Interviewer: What is the target?

Designer: It is a DUF6538 domain-containing protein from Acetobacter, possibly just one domain of it.

Interviewer: These are the sequences.

Target: MLRAIPSRRTGQPRYHFRRIVPAMLRPLLGKTEISLVLHTSDKLVARERAAALYARTGQLFRAGKMQNPSREDLLVLYGELIENYEIALKAYGVSLVIP

Starting binder, an 81-residue minibinder: DEAAAFALIMFYPASSKRGLADGRASREEVRRDLRDAIRETGVDLSVDELIDALTRDFPEYREVFGEALRRIVEEAKREAQ

Backbone model:
């Protein structure tokens, strides 16, 4: 969920979204958790973005469980989630020049 | 409200936007995809706010649909209720 990790250089918080991948989907996604930088040091903004990611990753997990997709199909769905997140960040003023 | 619009964009499919750019988008597909995104997020955005969210990063929605865009958004919002 939301995790704040202070910056080692400035001391300002660096917020991360983290969510454990359900066991049945881990081999297909190739990861045990989804971890995404929230691109803000503002706790309220981070919490709002984490809530959106929580809902969206829930949709991904439900699709994976209900549709029993191939690995390729699940990776496409995951890629769409990442693309949607990047679009939303860009639309609201976050530069993604340096990942 | 930026938080609500951010959430909406998270659920509005990127494939729908790519279909628009490729000239394959239909009014029905945009209406359906927007309706579903509103239902999933539960956002309470005005028609103008929904149009802004759709067009902020994809001005093609205005170029392709013109004045019809407002009606598409109105229908999607009504159906999501």
């Amino acid at each position: 969920m939301l995790r704040a990790i202070p910056s080692r250089r400035t001391g300002q918080p660096r917020y991360h979204f983290r969510r454990i991948v359900p066991a049945m989907l881990r081999p297909l996604l190739g990861k045990t958790e989804i971890s995404l930088v929230l691109h803000t040091s503002d706790k309220l903004v981070a919490r709002e973005r984490a809530a959106a990611l929580y809902a969206r990753t829930g949709q991904l997990f439900r699709a994976g469980k209900m549709q029993n997709p191939s690995r390729e199909d699940l990776l496409v769905l995951y890629g769409e989630l990442i693309e949607n997140y990047e679009i939303a960040l860009k639309a609201y003023g976050v530069s993604l020049v340096i990942p | 409200d930026e938080a609500a619009a951010f959430a909406l964009i998270m659920f509005y499919p990127a494939s729908s936007k790519r279909g628009l750019a490729d000239g394959r988008a239909s009014r029905e597909e945009v209406r359906r995809d927007l309706r579903d995104a509103i239902r999933e997020t539960g956002v309470d955005l005005s028609v103008d706010e929904l149009i802004d969210a759709l067009t902020r990063d994809f001005p093609e929605y205005r170029e392709v649909f013109g004045e019809a865009l407002r009606r598409i958004v109105e229908e999607a919002k009504r159906e999501a209720q």

Where does the binder sit?

Designer: Against two helical stretches of the target, roughly Glu48 to Arg62 and Glu80 to Tyr92, which mix hydrophobic and charged side chains. All the structures and binding outcomes we discuss are computed, not measured.

Interviewer: Take binder mutations Leu20 to Val and Asp57 to Gly together. An improvement or a regression?

Designer: A predicted improvement, so both carry forward. Loop position 20 has no steady target contact either way. Asp57, in helix 3, rests on target Lys90 and Ala91, whereas glycine only grazes Ile87 and Ala91. Binder Lys17 also gains contact with target Ile87. Removing the aspartate may let the binder settle differently, but neither mutation can be credited alone.

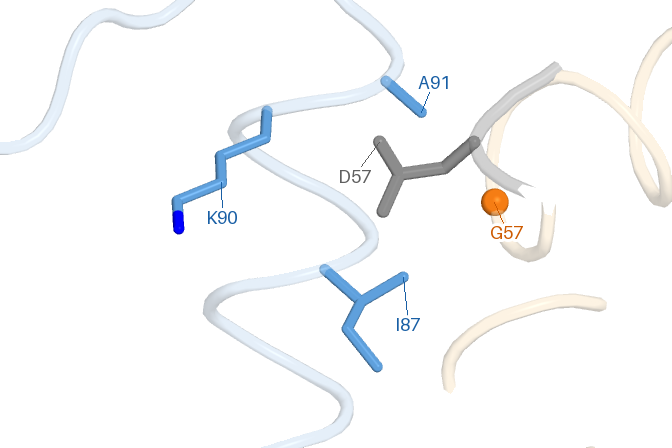
Asp57 to Gly beside target Ile87, Lys90 and Ala91, with the old side chain gray, the new orange and target residues blue. The close-ups each come from a single predicted structure, whose polar contacts are dashed; the description keeps to bonds found in a majority of the models.

Interviewer: Would you expect Ala3 to Glu with Met10 to Asp to help the best design so far?

Designer: No, they should hinder binding badly, and the model cannot place this mutant reliably. Both sit in helix 1. Ala3 touches target Glu48, which could repel a glutamate. Met10 lies against target Arg56 and Tyr85, where a short, charged aspartate probably fits poorly.

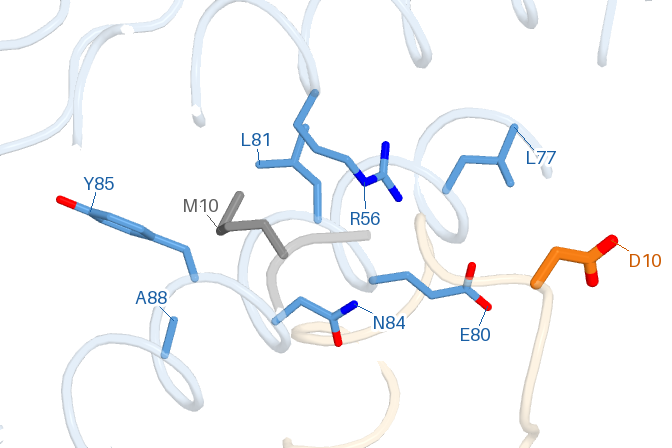
Met10 to Asp, overlaid on the earlier pose, near target Arg56, Asn84 and Tyr85.

Interviewer: Your verdict on Met10 to Glu alone?

Designer: Highly detrimental in the prediction, with no trustworthy pose. Besides its packing, Met10 makes backbone hydrogen bonds to target Arg56 and Asn84. Glutamate could in principle pair with that arginine, but the spot seems to need methionine's flexible, nonpolar side chain.

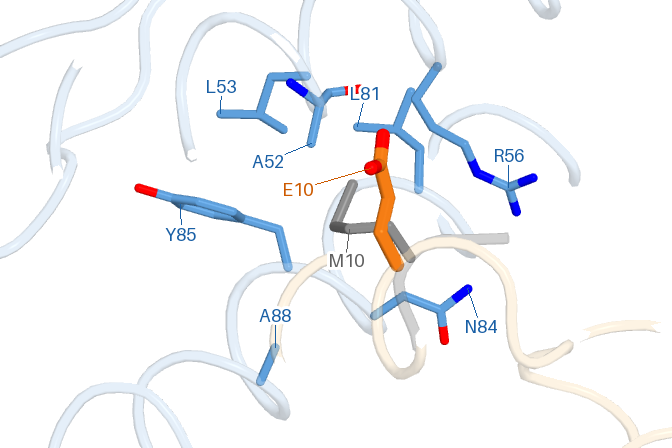
Met10 to Glu among target Leu53, Arg56, Asn84 and Tyr85.

Interviewer: Are Ala3 to Val, Lys17 to Met and Ala53 to Lys a gain or a loss?

Designer: A large predicted loss, and the binder's placement becomes uncertain. Beforehand, Ala3 touches target Glu48, loop residue Lys17 rests on Ile87, and Ala53 in helix 3 brushes Tyr92. Enlarging either alanine might crowd the interface, but the contacts identify no culprit.

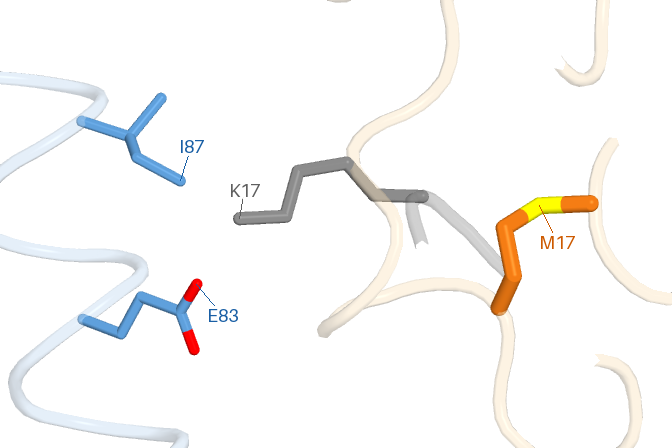
Lys17 to Met, overlaid on the earlier pose, near target Glu83 and Ile87.

Interviewer: Ile9 to Arg: good idea or bad?

Designer: Bad, as predicted binding drops sharply. Ile9, in helix 1, covers target Ile87, Ala88 and Tyr92. Arginine keeps the last two and reaches Ala91, but gives up Ile87. Binder positions 9 and 12 also lose their backbone hydrogen bonds to target Asn84, although Met10 picks up Leu53. A long, charged side chain seems ill suited to this hydrophobic patch.

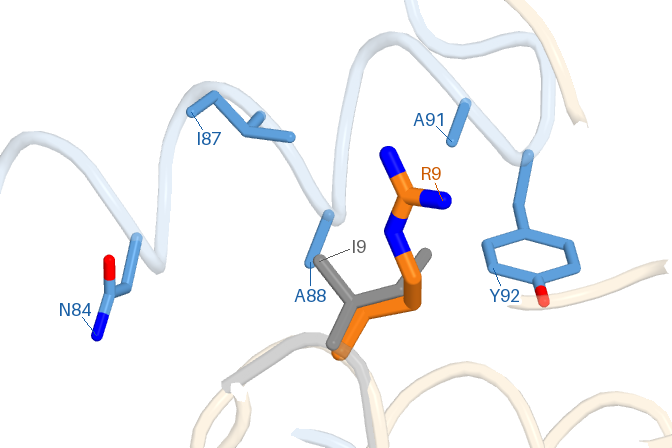
Ile9 to Arg beside target Asn84, Ile87, Ala88, Ala91 and Tyr92.

Interviewer: What is the outcome of Met10 to Glu, Phe11 to Asn and Lys17 to His?

Designer: A steep predicted reduction, without a dependable pose. Glu10 is already damaging alone, so this says little about the others. Asparagine does remove the helix 1 ring that lies across target Ala55, Arg56 and Gln59, and histidine replaces the lysine touching Ile87.

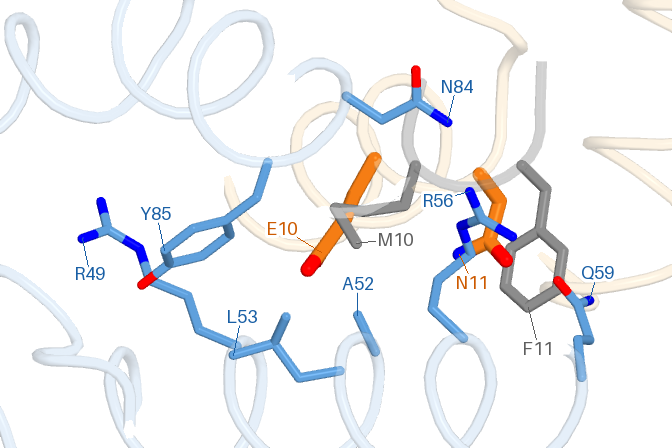
Met10 to Glu and Phe11 to Asn near target Leu53, Arg56, Gln59 and Tyr85.

Interviewer: Does the binder's own Arg56 to Met improve on the best design so far, or regress?

Designer: It regresses heavily in the model. This helix 3 arginine packs against target Ala91 and Tyr92 and hydrogen-bonds to the Ala91 backbone. Methionine retains only the Ala91 packing, and binder Lys17 leaves target Ile87. Arginine's reach and hydrogen-bonding tip both appear useful.

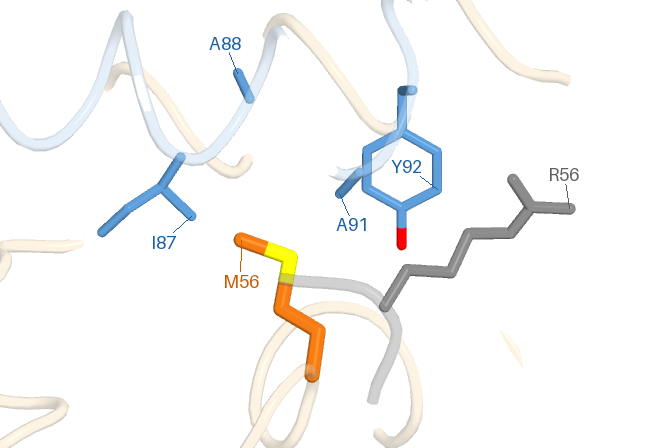
Binder Arg56 to Met beside target Ala91 and Tyr92.

Interviewer: Should Ile9 to Val with Phe11 to Trp help?

Designer: No, they are expected to hurt considerably. The shorter valine holds target Ile87 and Ala88 but loses Tyr92 and the backbone bond to Asn84. Tryptophan touches the same residues as phenylalanine. Elsewhere, binder Met10 gains target Leu53 and binder Ala53 makes a backbone bond to Tyr92, while Lys17 loses Ile87. Either mutation could be responsible.

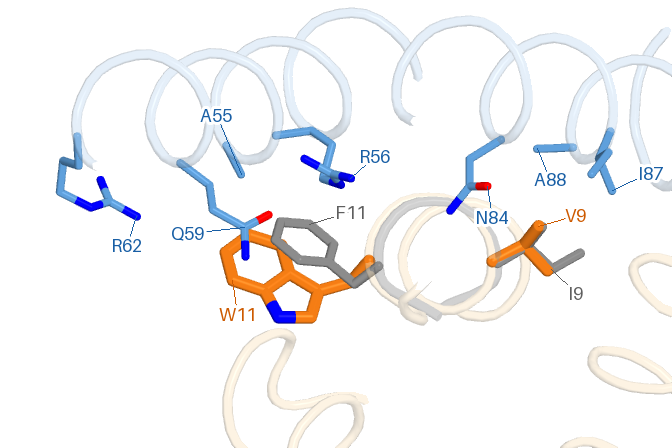
Ile9 to Val and Phe11 to Trp near target Ala55, Arg56, Gln59, Ile87 and Ala88.

Interviewer: And the verdict on Ala5 to Gly, Ala7 to Gln and Ala14 to Pro?

Designer: Beneficial by prediction, and all three join the best design so far. In helix 1, Gly5 eases off target Tyr92, while Gln7 turns a glancing contact with Ala52 into real packing. In the loop, Ala14 touches target Glu80, and proline adds Glu83 and Asn84, perhaps stiffening the backbone too. Met10 gains packing on Asn84. The combination comes out ahead despite Lys17 losing Ile87 and binder Arg18 losing its salt bridge to Glu83.

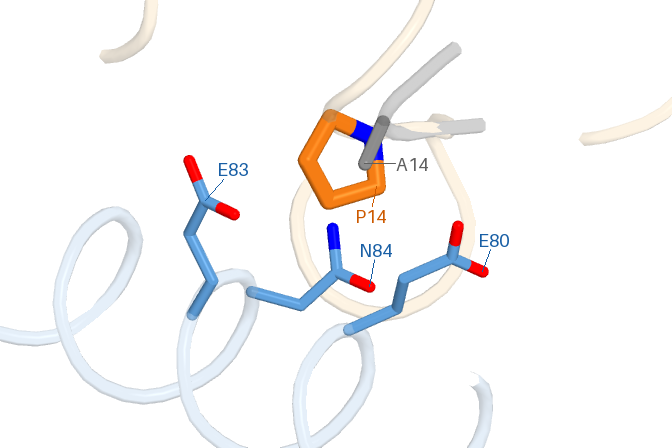
Ala14 to Pro beside target Glu80, Glu83 and Asn84.

Interviewer: Is Ser15 to Arg a gain or a loss?

Designer: A predicted gain, and it is kept. This loop serine has no lasting target contact, whereas Arg15 bonds to target Glu83 through its backbone. Binder Ser16 now hydrogen-bonds to Glu83 too, and Lys17 meets Glu80. Positive charge plausibly draws the loop toward these acids, though Arg15 itself shows no salt bridge.

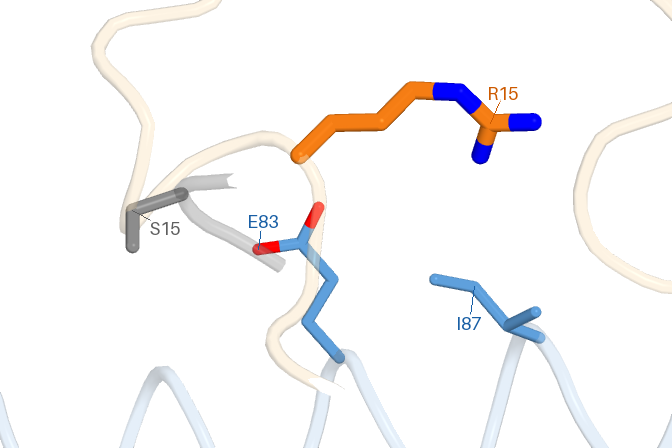
Ser15 to Arg near target Glu83 and Ile87.

Interviewer: Gly5 to Gln with binder Arg56 to Ile: a good idea?

Designer: A bad one, with predicted binding far weaker and the pose unresolved. Gly5 only skims target Tyr92, so glutamine's effect is unclear. Isoleucine, like methionine, cannot supply arginine's hydrogen bond to target Ala91.

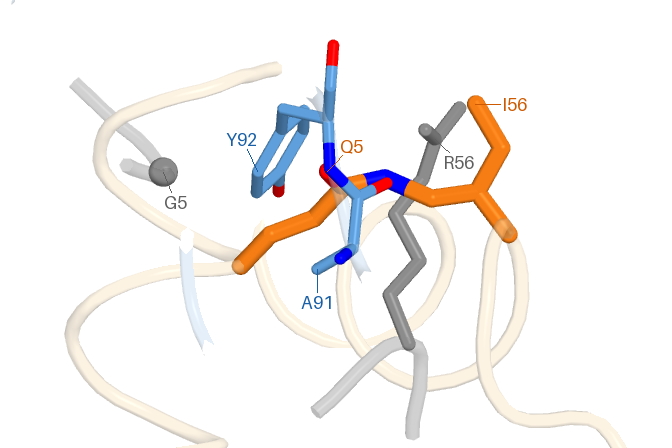
Binder Arg56 to Ile and Gly5 to Gln, overlaid on the earlier pose, near target Ala91 and Tyr92.

Interviewer: What comes of Phe6 to Asp with Arg15 to Thr?

Designer: A major reduction in computed binding, with no reliable placement. Phe6, in helix 1, nestles among target Arg49, Ala52, Tyr85, Ala88, Leu89 and Tyr92. Aspartate would put a charge in that largely nonpolar pocket. Threonine also replaces the arginine whose backbone meets Glu83, so both may contribute.

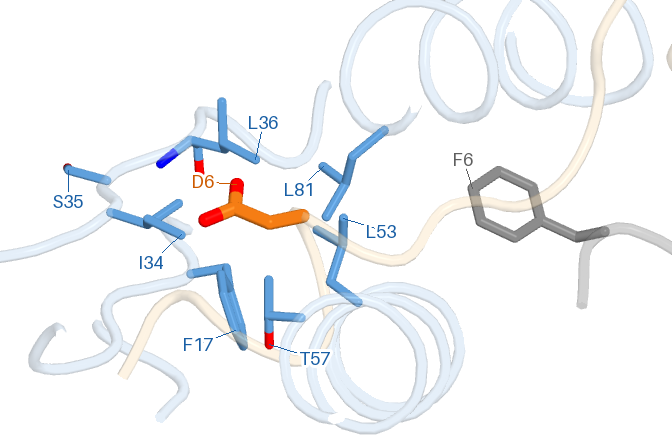
Phe6 to Asp, overlaid on the earlier pose, with target Phe17, Leu36, Leu53 and Leu81.

Interviewer: Is binder Arg56 to Tyr an improvement or a regression?

Designer: A severe predicted regression, leaving the pose in doubt. Tyrosine can donate a hydrogen bond, but its rigid ring probably cannot reproduce arginine's fit against target Ala91 and Tyr92.

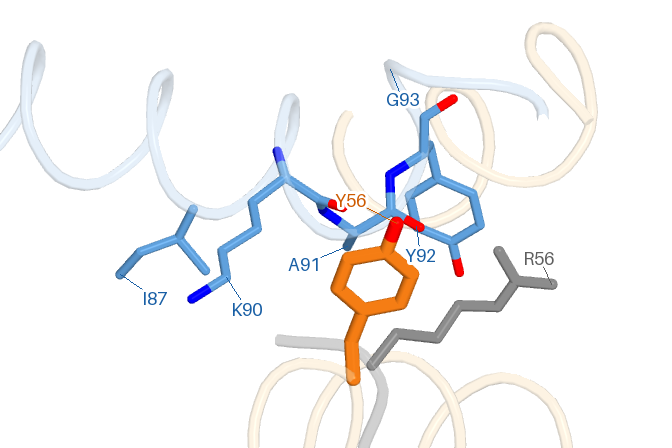
Binder Arg56 to Tyr, overlaid on the earlier pose, near target Lys90, Ala91 and Tyr92.

Interviewer: Would Glu2 to Ala with Phe6 to Arg help engagement?

Designer: No, it should suffer greatly, and no convincing pose emerges. Alanine shortens a helix 1 side chain that leans on target Tyr92. Arginine brings charge into the Phe6 pocket, next to target Arg49, which I suspect matters more.

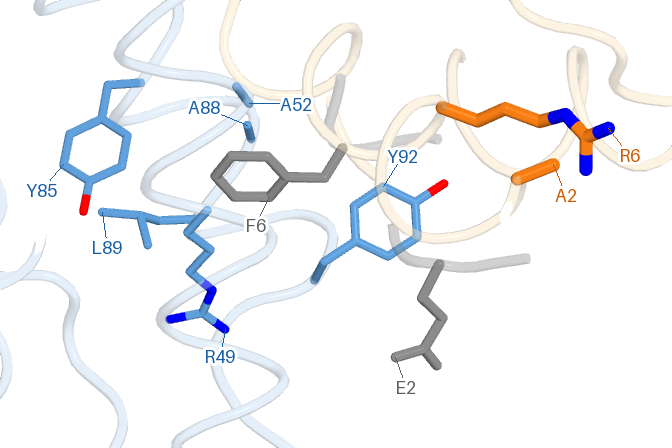
Phe6 to Arg and Glu2 to Ala, overlaid on the earlier pose, near target Arg49, Tyr85 and Tyr92.

Interviewer: How do you judge Ile9 to Thr, Arg15 to Tyr and Phe58 to Leu?

Designer: Strongly detrimental in the model, which settles on no pose. Ile9 and loop residue Phe58 both cover target Ile87, and smaller replacements may leave it exposed. Tyrosine also removes a positive charge near target Glu83. The effects cannot be separated.

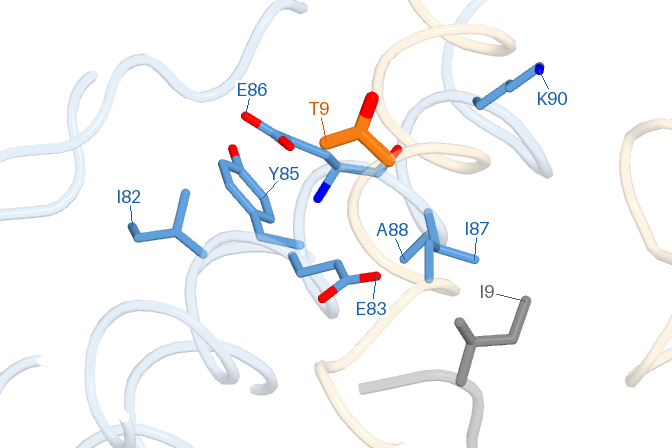
Ile9 to Thr, overlaid on the earlier pose, with target Glu83, Ile87 and Ala88.

Interviewer: Phe11 to Trp with Ala53 to Val: gain or loss?

Designer: A large loss, as predicted. Tryptophan still lies on target Ala55, Arg56 and Gln59, and valine, like alanine, just brushes Tyr92. But binder Gln7 loses target Ala52, Pro14 loses Glu83, and Met10 trades packing on Asn84 for a backbone bond. Extra bulk may shift the binder, though the contacts hardly explain so large a drop.

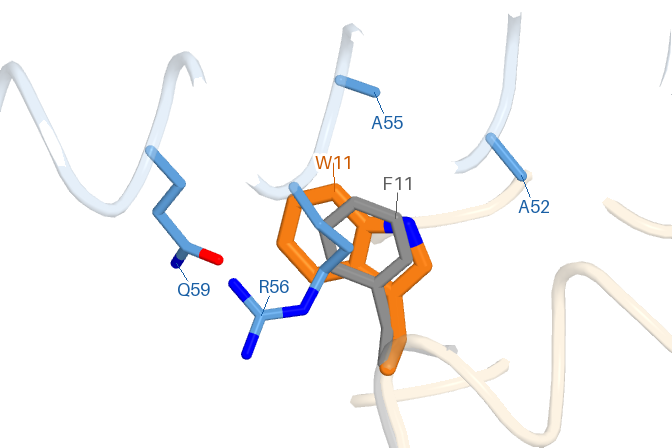
Phe11 to Trp beside target Ala52, Ala55, Arg56 and Gln59.

Interviewer: Are Phe6 to Leu, Met10 to Asn and Ala53 to Leu a good idea?

Designer: No, predicted binding falls steeply and the pose is unreliable. Leucine may underfill the Phe6 pocket. Asparagine is shorter and more polar than the methionine spanning target Arg56, Asn84, Tyr85 and Ala88. Leu53 adds bulk near target Tyr92. Any of them could contribute.

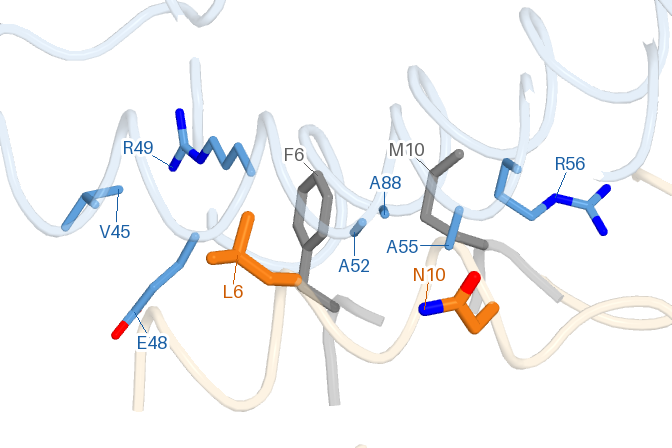
Phe6 to Leu and Met10 to Asn near target Arg49, Ala52, Arg56 and Ala88.

Interviewer: Which design is best overall?

Designer: The one carrying Gly5, Gln7, Pro14, Arg15, Val20 and Gly57. It has a confidently modelled interface and is predicted to bind far better than the start.

Final binder: DEAAGFQLIMFYPPRSKRGVADGRASREEVRRDLRDAIRETGVDLSVDELIDALTRGFPEYREVFGEALRRIVEEAKREAQ

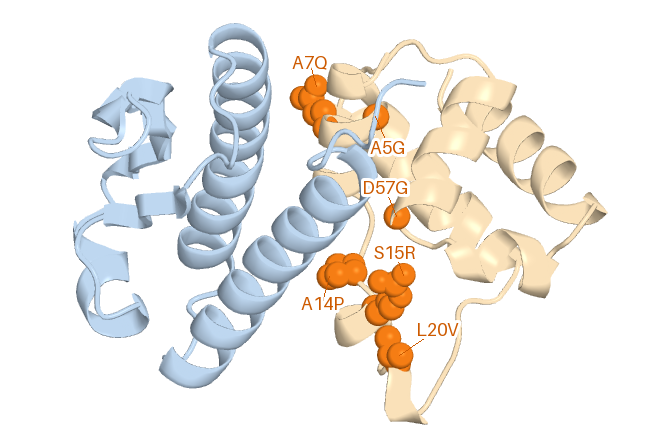
The final complex, with the target pale blue, the binder pale orange and side chains that differ from the start as orange spheres.

Interviewer: So what does this target want?

Designer: The predictions favor a hydrophobic face on binder helix 1: aromatic Phe6 in the pocket by target Tyr85 and Leu89, Ile9 over Ile87 and Ala88, flexible Met10 between Arg56 and Tyr85, and Phe11 against Ala55 and Gln59. The cases for Phe6 and Phe11 rest only on combined mutations.

Around that core, they favor binder Arg56 bonding to the target's Ala91 backbone, and a loop with Pro14, Arg15, Ser16 and Lys17 facing target Glu80 and Glu83. Binder Glu40 retains its salt bridge to target Arg62. They disfavor charged or small polar side chains in the core and replacing binder Arg56, and, less certainly, tryptophan at binder position 11 or extra bulk at 53.